The target is a DUF493 domain-containing protein from Geovibrionaceae, possibly just one domain of it.

Target sequence: MSETMKELMEFPVIYTFKAMGTNDRKFVNDIKRVFDSKTIDSLIEKPSSKGTYISVSVTTEVADYEELQQIYMSIKNVAGLKYHL

The binder is an antibody Fv with a heavy chain (HC) and a light chain (LC), each numbered sequentially.

Starting design: VH: QVQLVESGGGVVQPGRSLRLSCAASGFTFGTYLMHWVRQAPGKGLEWVAVIHVFSGDISYIESVKGRFTISRDNSKNTLYLQMNSLRVEDTAVYYCALNQIGDDFDTFNWGQGTLVTVSS VL: DVVMTQSPLSLAVTLGQPASISCRSTQSPEEYPEFNSFNWFQQRPGQSPRRLIYKASNRASGVPDRFSGSESGTDFTLKISRVEAEDVGLYYCMQDVMGRLTFGQGTKVEIK

In silico complex, binder last:
């Protein structure tokens, strides 16, 4: 039934959110604002080789599945987003 | 442990349709991508399609675009591949695959596959 | 379109000897940072594939340490330090670019 389900994801969990979008400060700042209420363990920005895009990776503790879903929905609505994981 | 079980394969004539299912179990919460990957008899692996669980982002290999539709039902934890206008070259074992990504782990699990044979 | 060129396509190895498989990609991993990863898969006869290496050099859980992966630009290498009988099968490189997967042609590894 569930002997391995706890190993896949148990809350609270340290989770890394990854978003790629337009390489400008507005996109990066809008991603950061999704996490305004949270303590950020790590934030990493990596521009693409041509400079057109930027990936933003944010690591933070997520309390439960509902919070995980809310963060994903908030990232989805950021202007300039091209893809996220 | 993650388990993926494909079903719905069979023998069909060209131009017909099949719907594949992949029942997923052994996880409850997580961010993951689900893929269909196929392997024609005696041939290599060919990616077919992907869906992202939360964003709903979907991509297909060009040869199946317009004919195949990937979808999922979260309430049943099941992935689907609707295959329309099947061709002989679609003959393959179809695998379901799940990629769950985390900082300290990255898993990629495969089902056992289901055979689709398209022949007249 | 990403193309993965795998070499050799067939490899016969003496037990206990090293083996090396190469793969070249047309897609630079730096064009989509954090959304581009290189993988190696093994498929034993009659079985489903399993991942050996992810992110070019990280060994997947449960994979013996005789398997290692490396990269140089768009060239990727899988090494088996000492081939064992259970290593017989097909090996595939794969590049994941924003969830789209491209596999190499495969390398058949046999014991001679």
């Amino acid at each position: 039934m569930s002997e391995t389900m706890k190993e896949l994801m148990e809350f609270p969990v340290i989770y890394t959110f990854k978003a790629m979008g337009t390489n400008d400060r507005k996109f990066v700042n809008d991603i950061k604002r999704v996490f305004d209420s949270k303590t950020i363990d790590s934030l990493i920005e990596k521009p693409s080789s041509k400079g057109t895009y930027i990936s933003v990776s944010v690591t933070t503790e997520v309390a439960d599945y509902e919070e995980l879903q809310q963060i994903y929905m908030s990232i989805k609505n950021v202007a300039g987003l091209k893809y996220h994981l | 442990q993650v388990q993926l079980v494909e079903s719905g394969g069979g023998v069909v004539q060209p131009g017909r349709s099949l719907r594949l299912s992949c029942a997923a179990s052994g996880f409850t919460f997580g961010t993951y991508l689900m893929h269909w990957v196929r392997q024609a008899p005696g041939k290599g692996l060919e990616w077919v399609a992907v869906i992202h669980v939360f964003s709903g982002d979907i991509s297909y290999i060009e040869s199946v675009k317009g004919r195949f539709t990937i979808s999922r039902d979260n309430s049943k934890n099941t992935l689907y591949l609707q295959m329309n206008s099947l061709r002989v070259e679609d003959t393959a074992v179809y695998y379901c695959a799940l990629n769950q990504i985390g900082d300290d782990f990255d898993t990629f699990n495969w089902g056992q596959g289901t055979l689709v044979t398209v022949s007249s | 379109d990403v193309v993965m060129t795998q070499s050799p396509l067939s490899l016969a190895v003496t037990l206990g000897q090293p083996a090396s498989i190469s793969c070249r990609s047309t897609q630079s991993p730096e064009e989509y940072p954090e959304f581009n990863s290189f993988n190696w898969f093994q498929q034993r006869p009659g079985q489903s594939p399993r991942r050996l290496i992810y992110k070019a050099s990280n060994r997947a859980s449960g994979v013996p340490d005789r398997f290692s992966g490396s990269e140089s630009g768009t060239d990727f290498t899988l090494k088996i330090s000492r081939v064992e009988a259970e290593d017989v099968g097909l090996y595939y490189c794969m590049q994941d670019v924003m969830g789209r997967l491209t596999f190499g042609q495969g390398t058949k590894v046999e014991i001679k």

The site spans a helical face bearing Tyr65 and Tyr72, strands bearing Tyr15, Lys18, Met20 and the terminal Tyr83, His84 and Leu85, and a loop around Ser49. Binder residues always carry HC or LC, and all others belong to the target. Every structure and binding change here is computed by a model that assesses predicted interfaces, and none is measured.

What verdict describes the predicted binding consequence of the HC T31I and HC H52Y variant?

Result: Decline. HC Thr31 in CDR-H1 hydrogen-bonds to Tyr15 and Tyr72, whereas isoleucine, lacking a hydroxyl, keeps only a backbone bond to Tyr15 while touching both rings. In CDR-H2, HC Tyr52 adds Tyr72 to the histidine's Leu85 contact. HC Asp103 also loses its bond to Thr16. The extra packing may not repay the lost polar contacts, though neither edit is isolated.

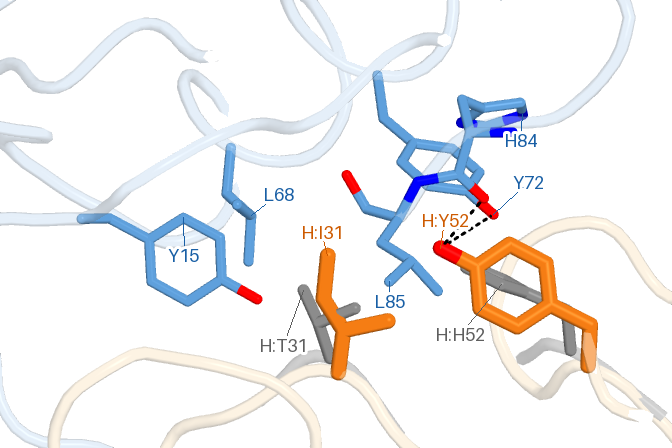
HC T31I and HC H52Y near Tyr15, Tyr72 and Leu85, with old side chains gray, new ones orange and target residues blue. Each close-up shows one of several predicted models, with close polar atoms joined by dashes; the description keeps to bonds found in a majority of the models.

What happens to predicted binding in the LC Y32W and LC F35L variant?

Result: It likely stays put. In CDR-L1, LC Trp32 keeps the tyrosine's contact with Met20 and reaches Tyr53. The smaller LC Leu35 holds Met20, Tyr83 and Leu85 but gives up the phenylalanine's reach to Lys18, Ala19, Ser55 and His84. The pose shifts, and gains and losses may cancel. The starting design remains the running best.

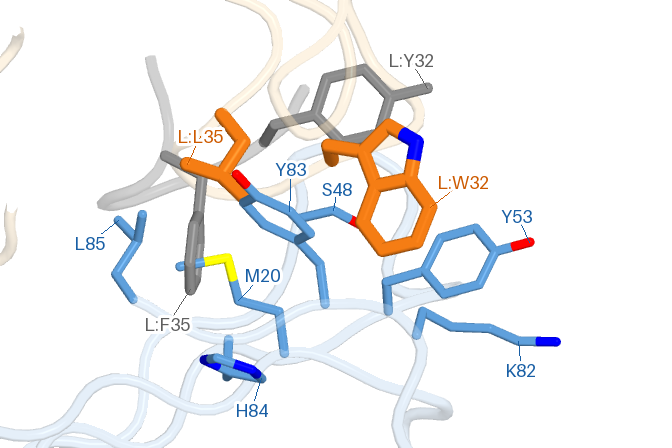
LC Y32W and LC F35L near Met20, Tyr53, Tyr83 and Leu85.

If the running best acquires HC S55Y and LC E34Q, which way is binding predicted to move?

Result: Downward, most likely. HC Ser55 in CDR-H2 touches His84 and makes a backbone hydrogen bond to Lys76. Tyrosine loses that bond, although it meets Tyr72 and hydrogen-bonds to His84. Neutral LC Gln34 trades the glutamate's salt bridges with Lys18 and Lys46 for a hydrogen bond to Ser57. Either loss could be responsible.

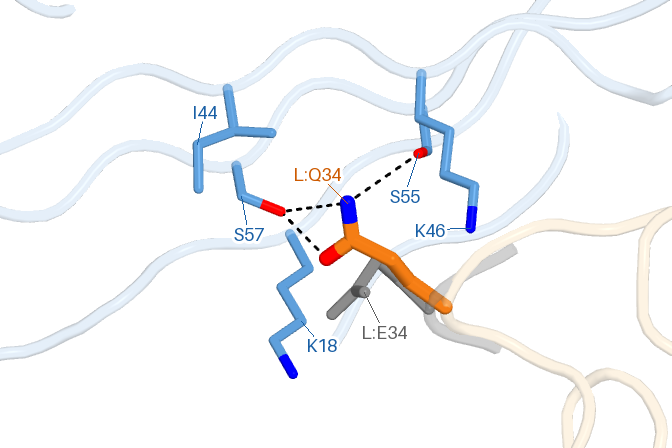
LC E34Q near Lys18, Lys46 and Ser57.

Which word fits the predicted binding of the HC D104Y and HC F105Y variant: stronger or weaker?

Result: Stronger. Neither CDR-H3 position touches the target consistently, before or after. Elsewhere, HC Thr31 gains Leu85, HC Phe54 exchanges Gln69 for Met9, and HC Ser55 gains Tyr72, while hydrogen bonds to Tyr72 and Thr16 disappear. The contacts offer no clear explanation, so an indirect effect on loop shape is only a guess. Both edits enter the running best.

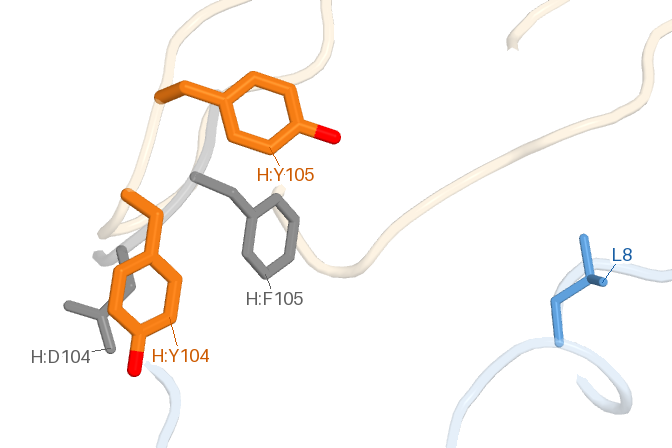
HC D104Y and HC F105Y, shown with Leu8.

Is HC H52M expected to damage the interface?

Result: Yes, binding likely suffers. HC His52 now rests against Tyr72 and Leu85, and methionine keeps both while adding Tyr83 and His84. However, HC Leu33 loses Leu85, HC Asp57 loses its hydrogen bond to His84, and LC Lys55 comes near the like-charged Lys18. The compact, polar histidine may fit among its neighbours better than a flexible, nonpolar chain.

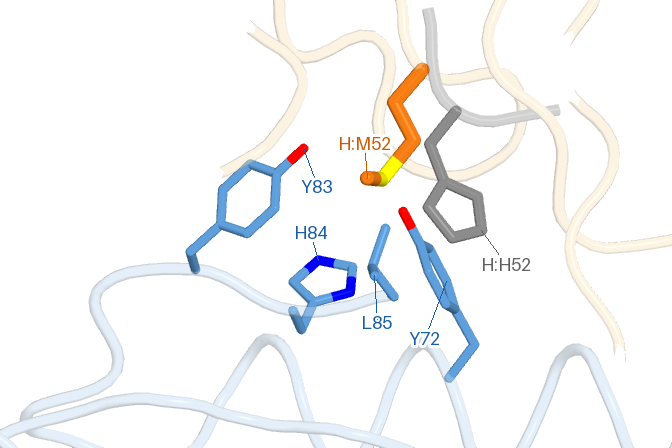
HC H52M near Tyr72, Tyr83, His84 and Leu85.

What is the predicted effect of HC I101L on binding?

Result: Decline. HC Ile101 in CDR-H3 only grazes Leu85, and leucine sits against it more fully. Yet HC Leu33 loses Leu85, and HC His52 and HC Ser55 both lose Tyr72. Isoleucine branches closer to the backbone, a shape that may leave its neighbours better placed.

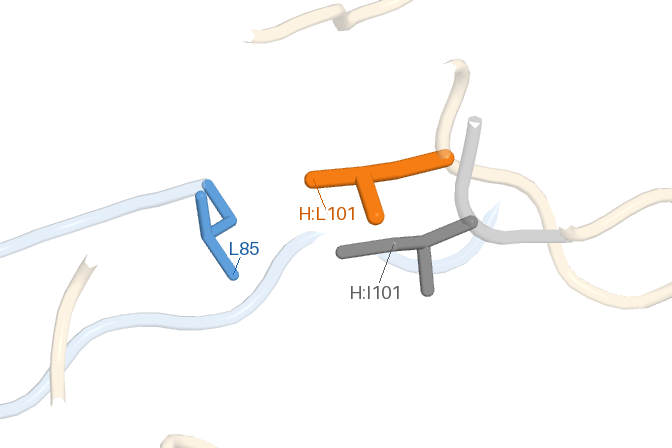
HC I101L beside Leu85.

What does the model expect of binding in the HC L33N and LC E31D variant?

Result: It likely goes down sharply. HC Leu33 in CDR-H1 offers Leu85 a hydrophobic partner, whereas polar asparagine merely brushes Leu85 and Tyr83. LC Glu31 skims the loop around Ser49, and the shorter aspartate hydrogen-bonds to that serine. HC Ser55 loses Tyr72, and HC Asp57 loses its His84 bond. Poorer packing around Leu85 is a plausible cause, but the edits cannot be separated.

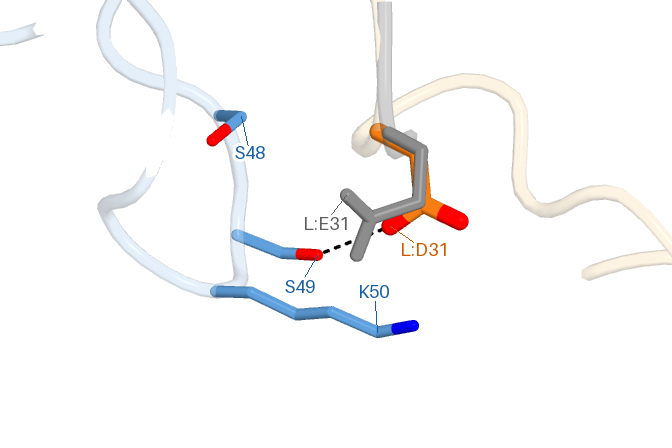
LC E31D near Ser48, Ser49 and Lys50.

Supposing the running best takes on LC E30L and LC P33K, where does predicted binding go?

Result: Probably nowhere; it stays about flat. The backbone hydrogen bond between LC Glu30 and Ser49 gives way to a faint touch from leucine. LC Pro33 lies against Met20, Lys46 and Ser48, while lysine finds no lasting partner. These CDR-L1 contacts may be dispensable, or offset by new ones such as HC Phe54 with Met5. Neither edit is kept.

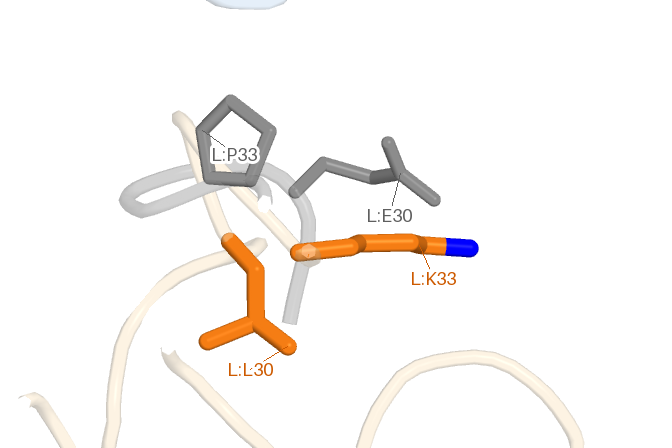
LC E30L and LC P33K, with the old binder laid onto the new pose and no target residue close enough to draw.

Is the LC Y32F and LC P33E variant predicted to bind more strongly or more weakly?

Result: More strongly. Without the hydroxyl, LC Phe32 keeps Met20 and Tyr53 but releases Lys82. LC Glu33 gives up the proline's packing and only brushes Ser49. LC Glu34 gains a hydrogen bond to Ser55, while LC Glu30 loses its bond to Ser49. Replacing the rigid proline may let the loop resettle, but lysine there brought no gain in the previous pair, so neither edit earns sole credit. Both join the running best.

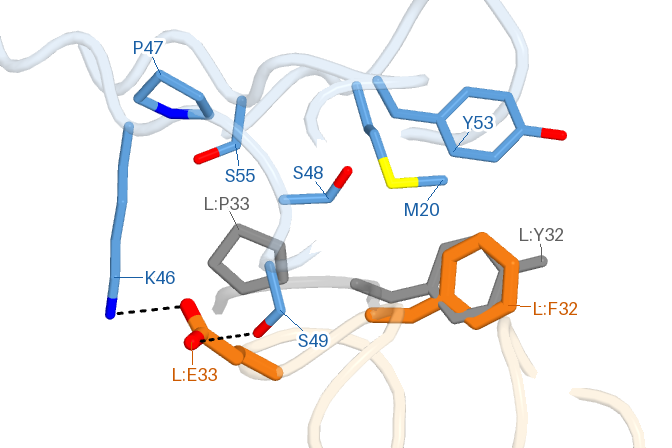
LC Y32F and LC P33E near Met20, Ser49 and Tyr53.

Can you tell whether LC F35P harms the modelled interface?

Result: Yes, binding likely suffers. LC Phe35 spreads across Lys18, Met20, Ser55, Tyr83 and Leu85, while proline holds none of them steadily. The bond from LC Glu34 to Ser55 also goes. Since leucine was tolerated in an earlier pair, this position probably needs a hydrophobic side chain with enough reach, aromatic or not.

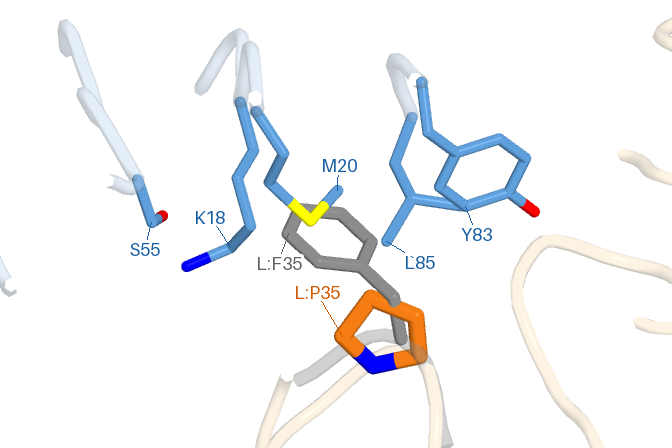
LC F35P near Lys18, Met20, Tyr83 and Leu85.

Which verdict sums up the predicted binding change for HC S55M?

Result: Decline. HC Ser55 now touches Tyr72 and hydrogen-bonds to His84 and, through the backbone, to Lys76. Methionine touches Tyr72, Met73 and His84 but makes neither bond, and HC Asp57 loses Lys76 and His84. As with tyrosine, added bulk seems a poor fit here.

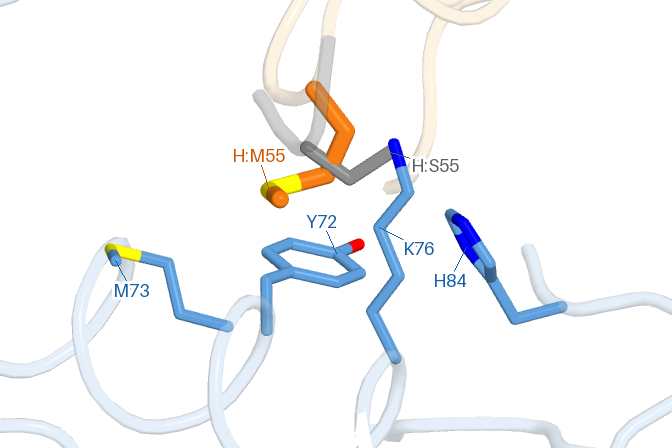
HC S55M near Tyr72, Met73, Lys76 and His84.

What becomes of predicted binding in the HC H52S and LC E31I variant?

Result: It likely falls a long way. HC Ser52 loses the histidine's hold on Tyr72 and Leu85, and LC Ile31 loses the glutamate's contact with Lys50. Neither finds another steady partner, and the pose shifts. Serine is probably too small to fill the histidine's place, although removing an acid beside a lysine may also contribute.

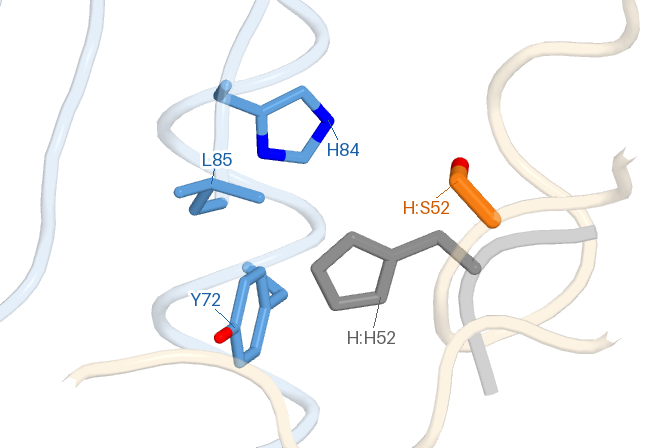
HC H52S near Tyr72, His84 and Leu85.

Were the running best to gain HC S55D, which direction would modelled binding take?

Result: Downward, most likely. Aspartate preserves the serine's hydrogen bonds to Lys76 and His84, and lies against Tyr72 and Lys76. Even so, HC His52 loses Leu85 and HC Asp57 loses His84. Keeping the bonds is apparently not enough. Tyrosine, methionine and aspartate are all larger than serine, which suggests that space is limited.

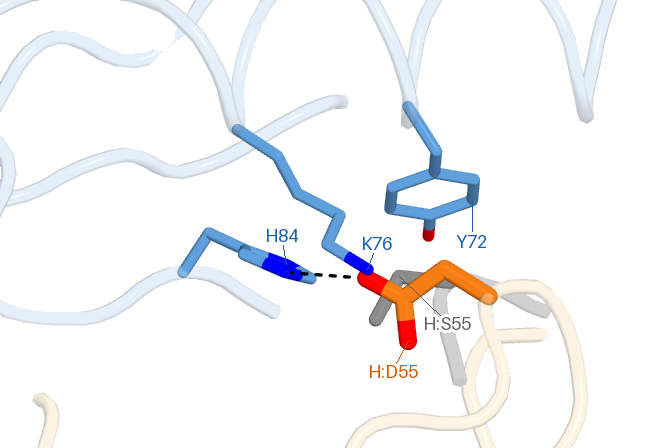
HC S55D near Tyr72, Lys76 and His84.

Stronger or weaker: which describes the predicted binding of the HC F29S variant?

Result: Stronger. HC Phe29 in CDR-H1 touches Met9, while serine has no steady target contact. In exchange, HC Tyr32 settles against Leu8 and hydrogen-bonds to its backbone, and HC Phe54 also reaches Leu8, though HC Asp57 loses Lys76. Removing the bulky ring may let the target's N-terminal helix nestle against these neighbours. The edit is carried forward.

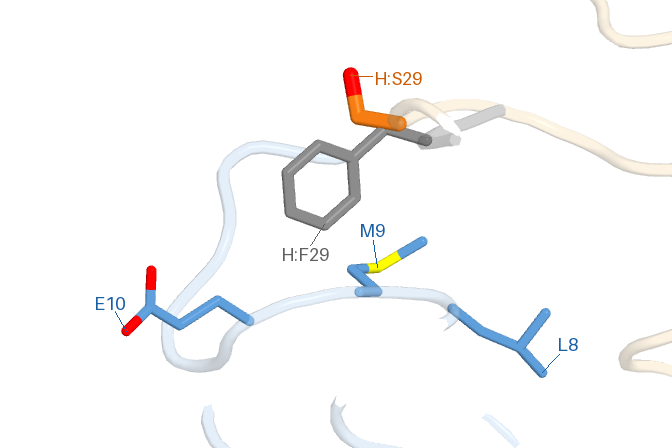
HC F29S near Leu8, Met9 and Glu10.

Would HC L33W together with HC I101Y be expected to hurt the interface?

Result: Yes, binding likely suffers badly. HC Leu33 by now only skims Tyr83 and Leu85, and tryptophan similarly skims His84 and Leu85. HC Tyr101 touches Leu85 just as isoleucine does. Despite some new CDR-H1 contacts, HC His52 loses Leu85, HC Phe54 loses Leu8, and HC Tyr32 loses its bond to Leu8. The large rings may crowd the space around Leu85 and displace their neighbours.

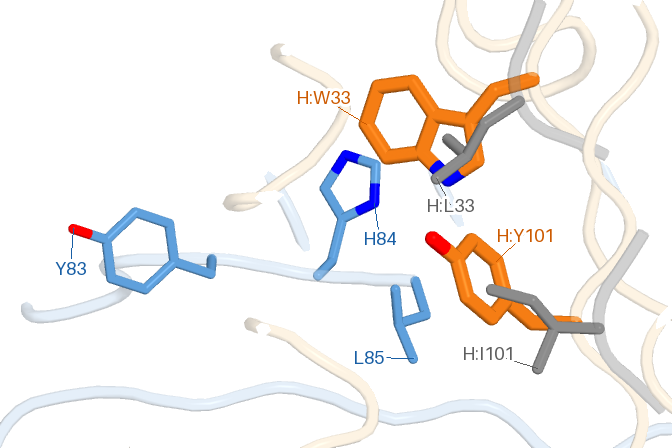
HC L33W and HC I101Y near Tyr83, His84 and Leu85.

The best design overall carries HC F29S, HC D104Y, HC F105Y, LC Y32F and LC P33E. It is predicted to bind far better than the start, and its interface is modelled with confidence.

Final design: VH: QVQLVESGGGVVQPGRSLRLSCAASGFTSGTYLMHWVRQAPGKGLEWVAVIHVFSGDISYIESVKGRFTISRDNSKNTLYLQMNSLRVEDTAVYYCALNQIGDYYDTFNWGQGTLVTVSS VL: DVVMTQSPLSLAVTLGQPASISCRSTQSPEEFEEFNSFNWFQQRPGQSPRRLIYKASNRASGVPDRFSGSESGTDFTLKISRVEAEDVGLYYCMQDVMGRLTFGQGTKVEIK

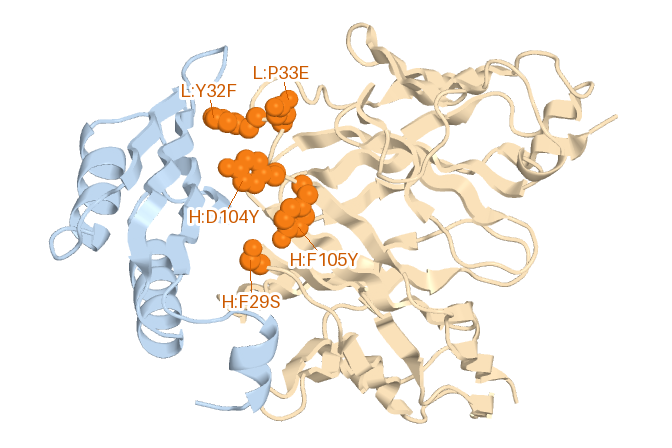
The whole final complex, with the target pale blue, the binder pale orange and side chains that differ from the start as orange spheres.

For this target, the predictions favor a close, moderately sized fit around Tyr72, His84 and Leu85. That means histidine at HC 52, a small serine at HC 55 and isoleucine at HC 101, supported by HC Thr31, which also hydrogen-bonds to Tyr15. HC Phe54, never edited, covers the hydrophobic patch of Leu8, Met9, Tyr15, Tyr65, Leu68 and Tyr72. A small residue at HC 29 appears to help it and HC Tyr32 reach Leu8.

In the light chain, the predictions favor a ring at LC 32 against Met20 and Tyr53, and a sizeable hydrophobic residue at LC 35 across Met20, Tyr83 and Leu85. Glutamate at LC 33 and tyrosines at HC 104 and HC 105 are supported only as parts of pairs, and the case for keeping HC Leu33 and LC Glu31 also rests on paired edits.

The predictions argue against proline at LC 35, anything larger than serine at HC 55, and extra bulk around Leu85. Above all, they disfavor edits that gain a contact of their own while costing their neighbours theirs.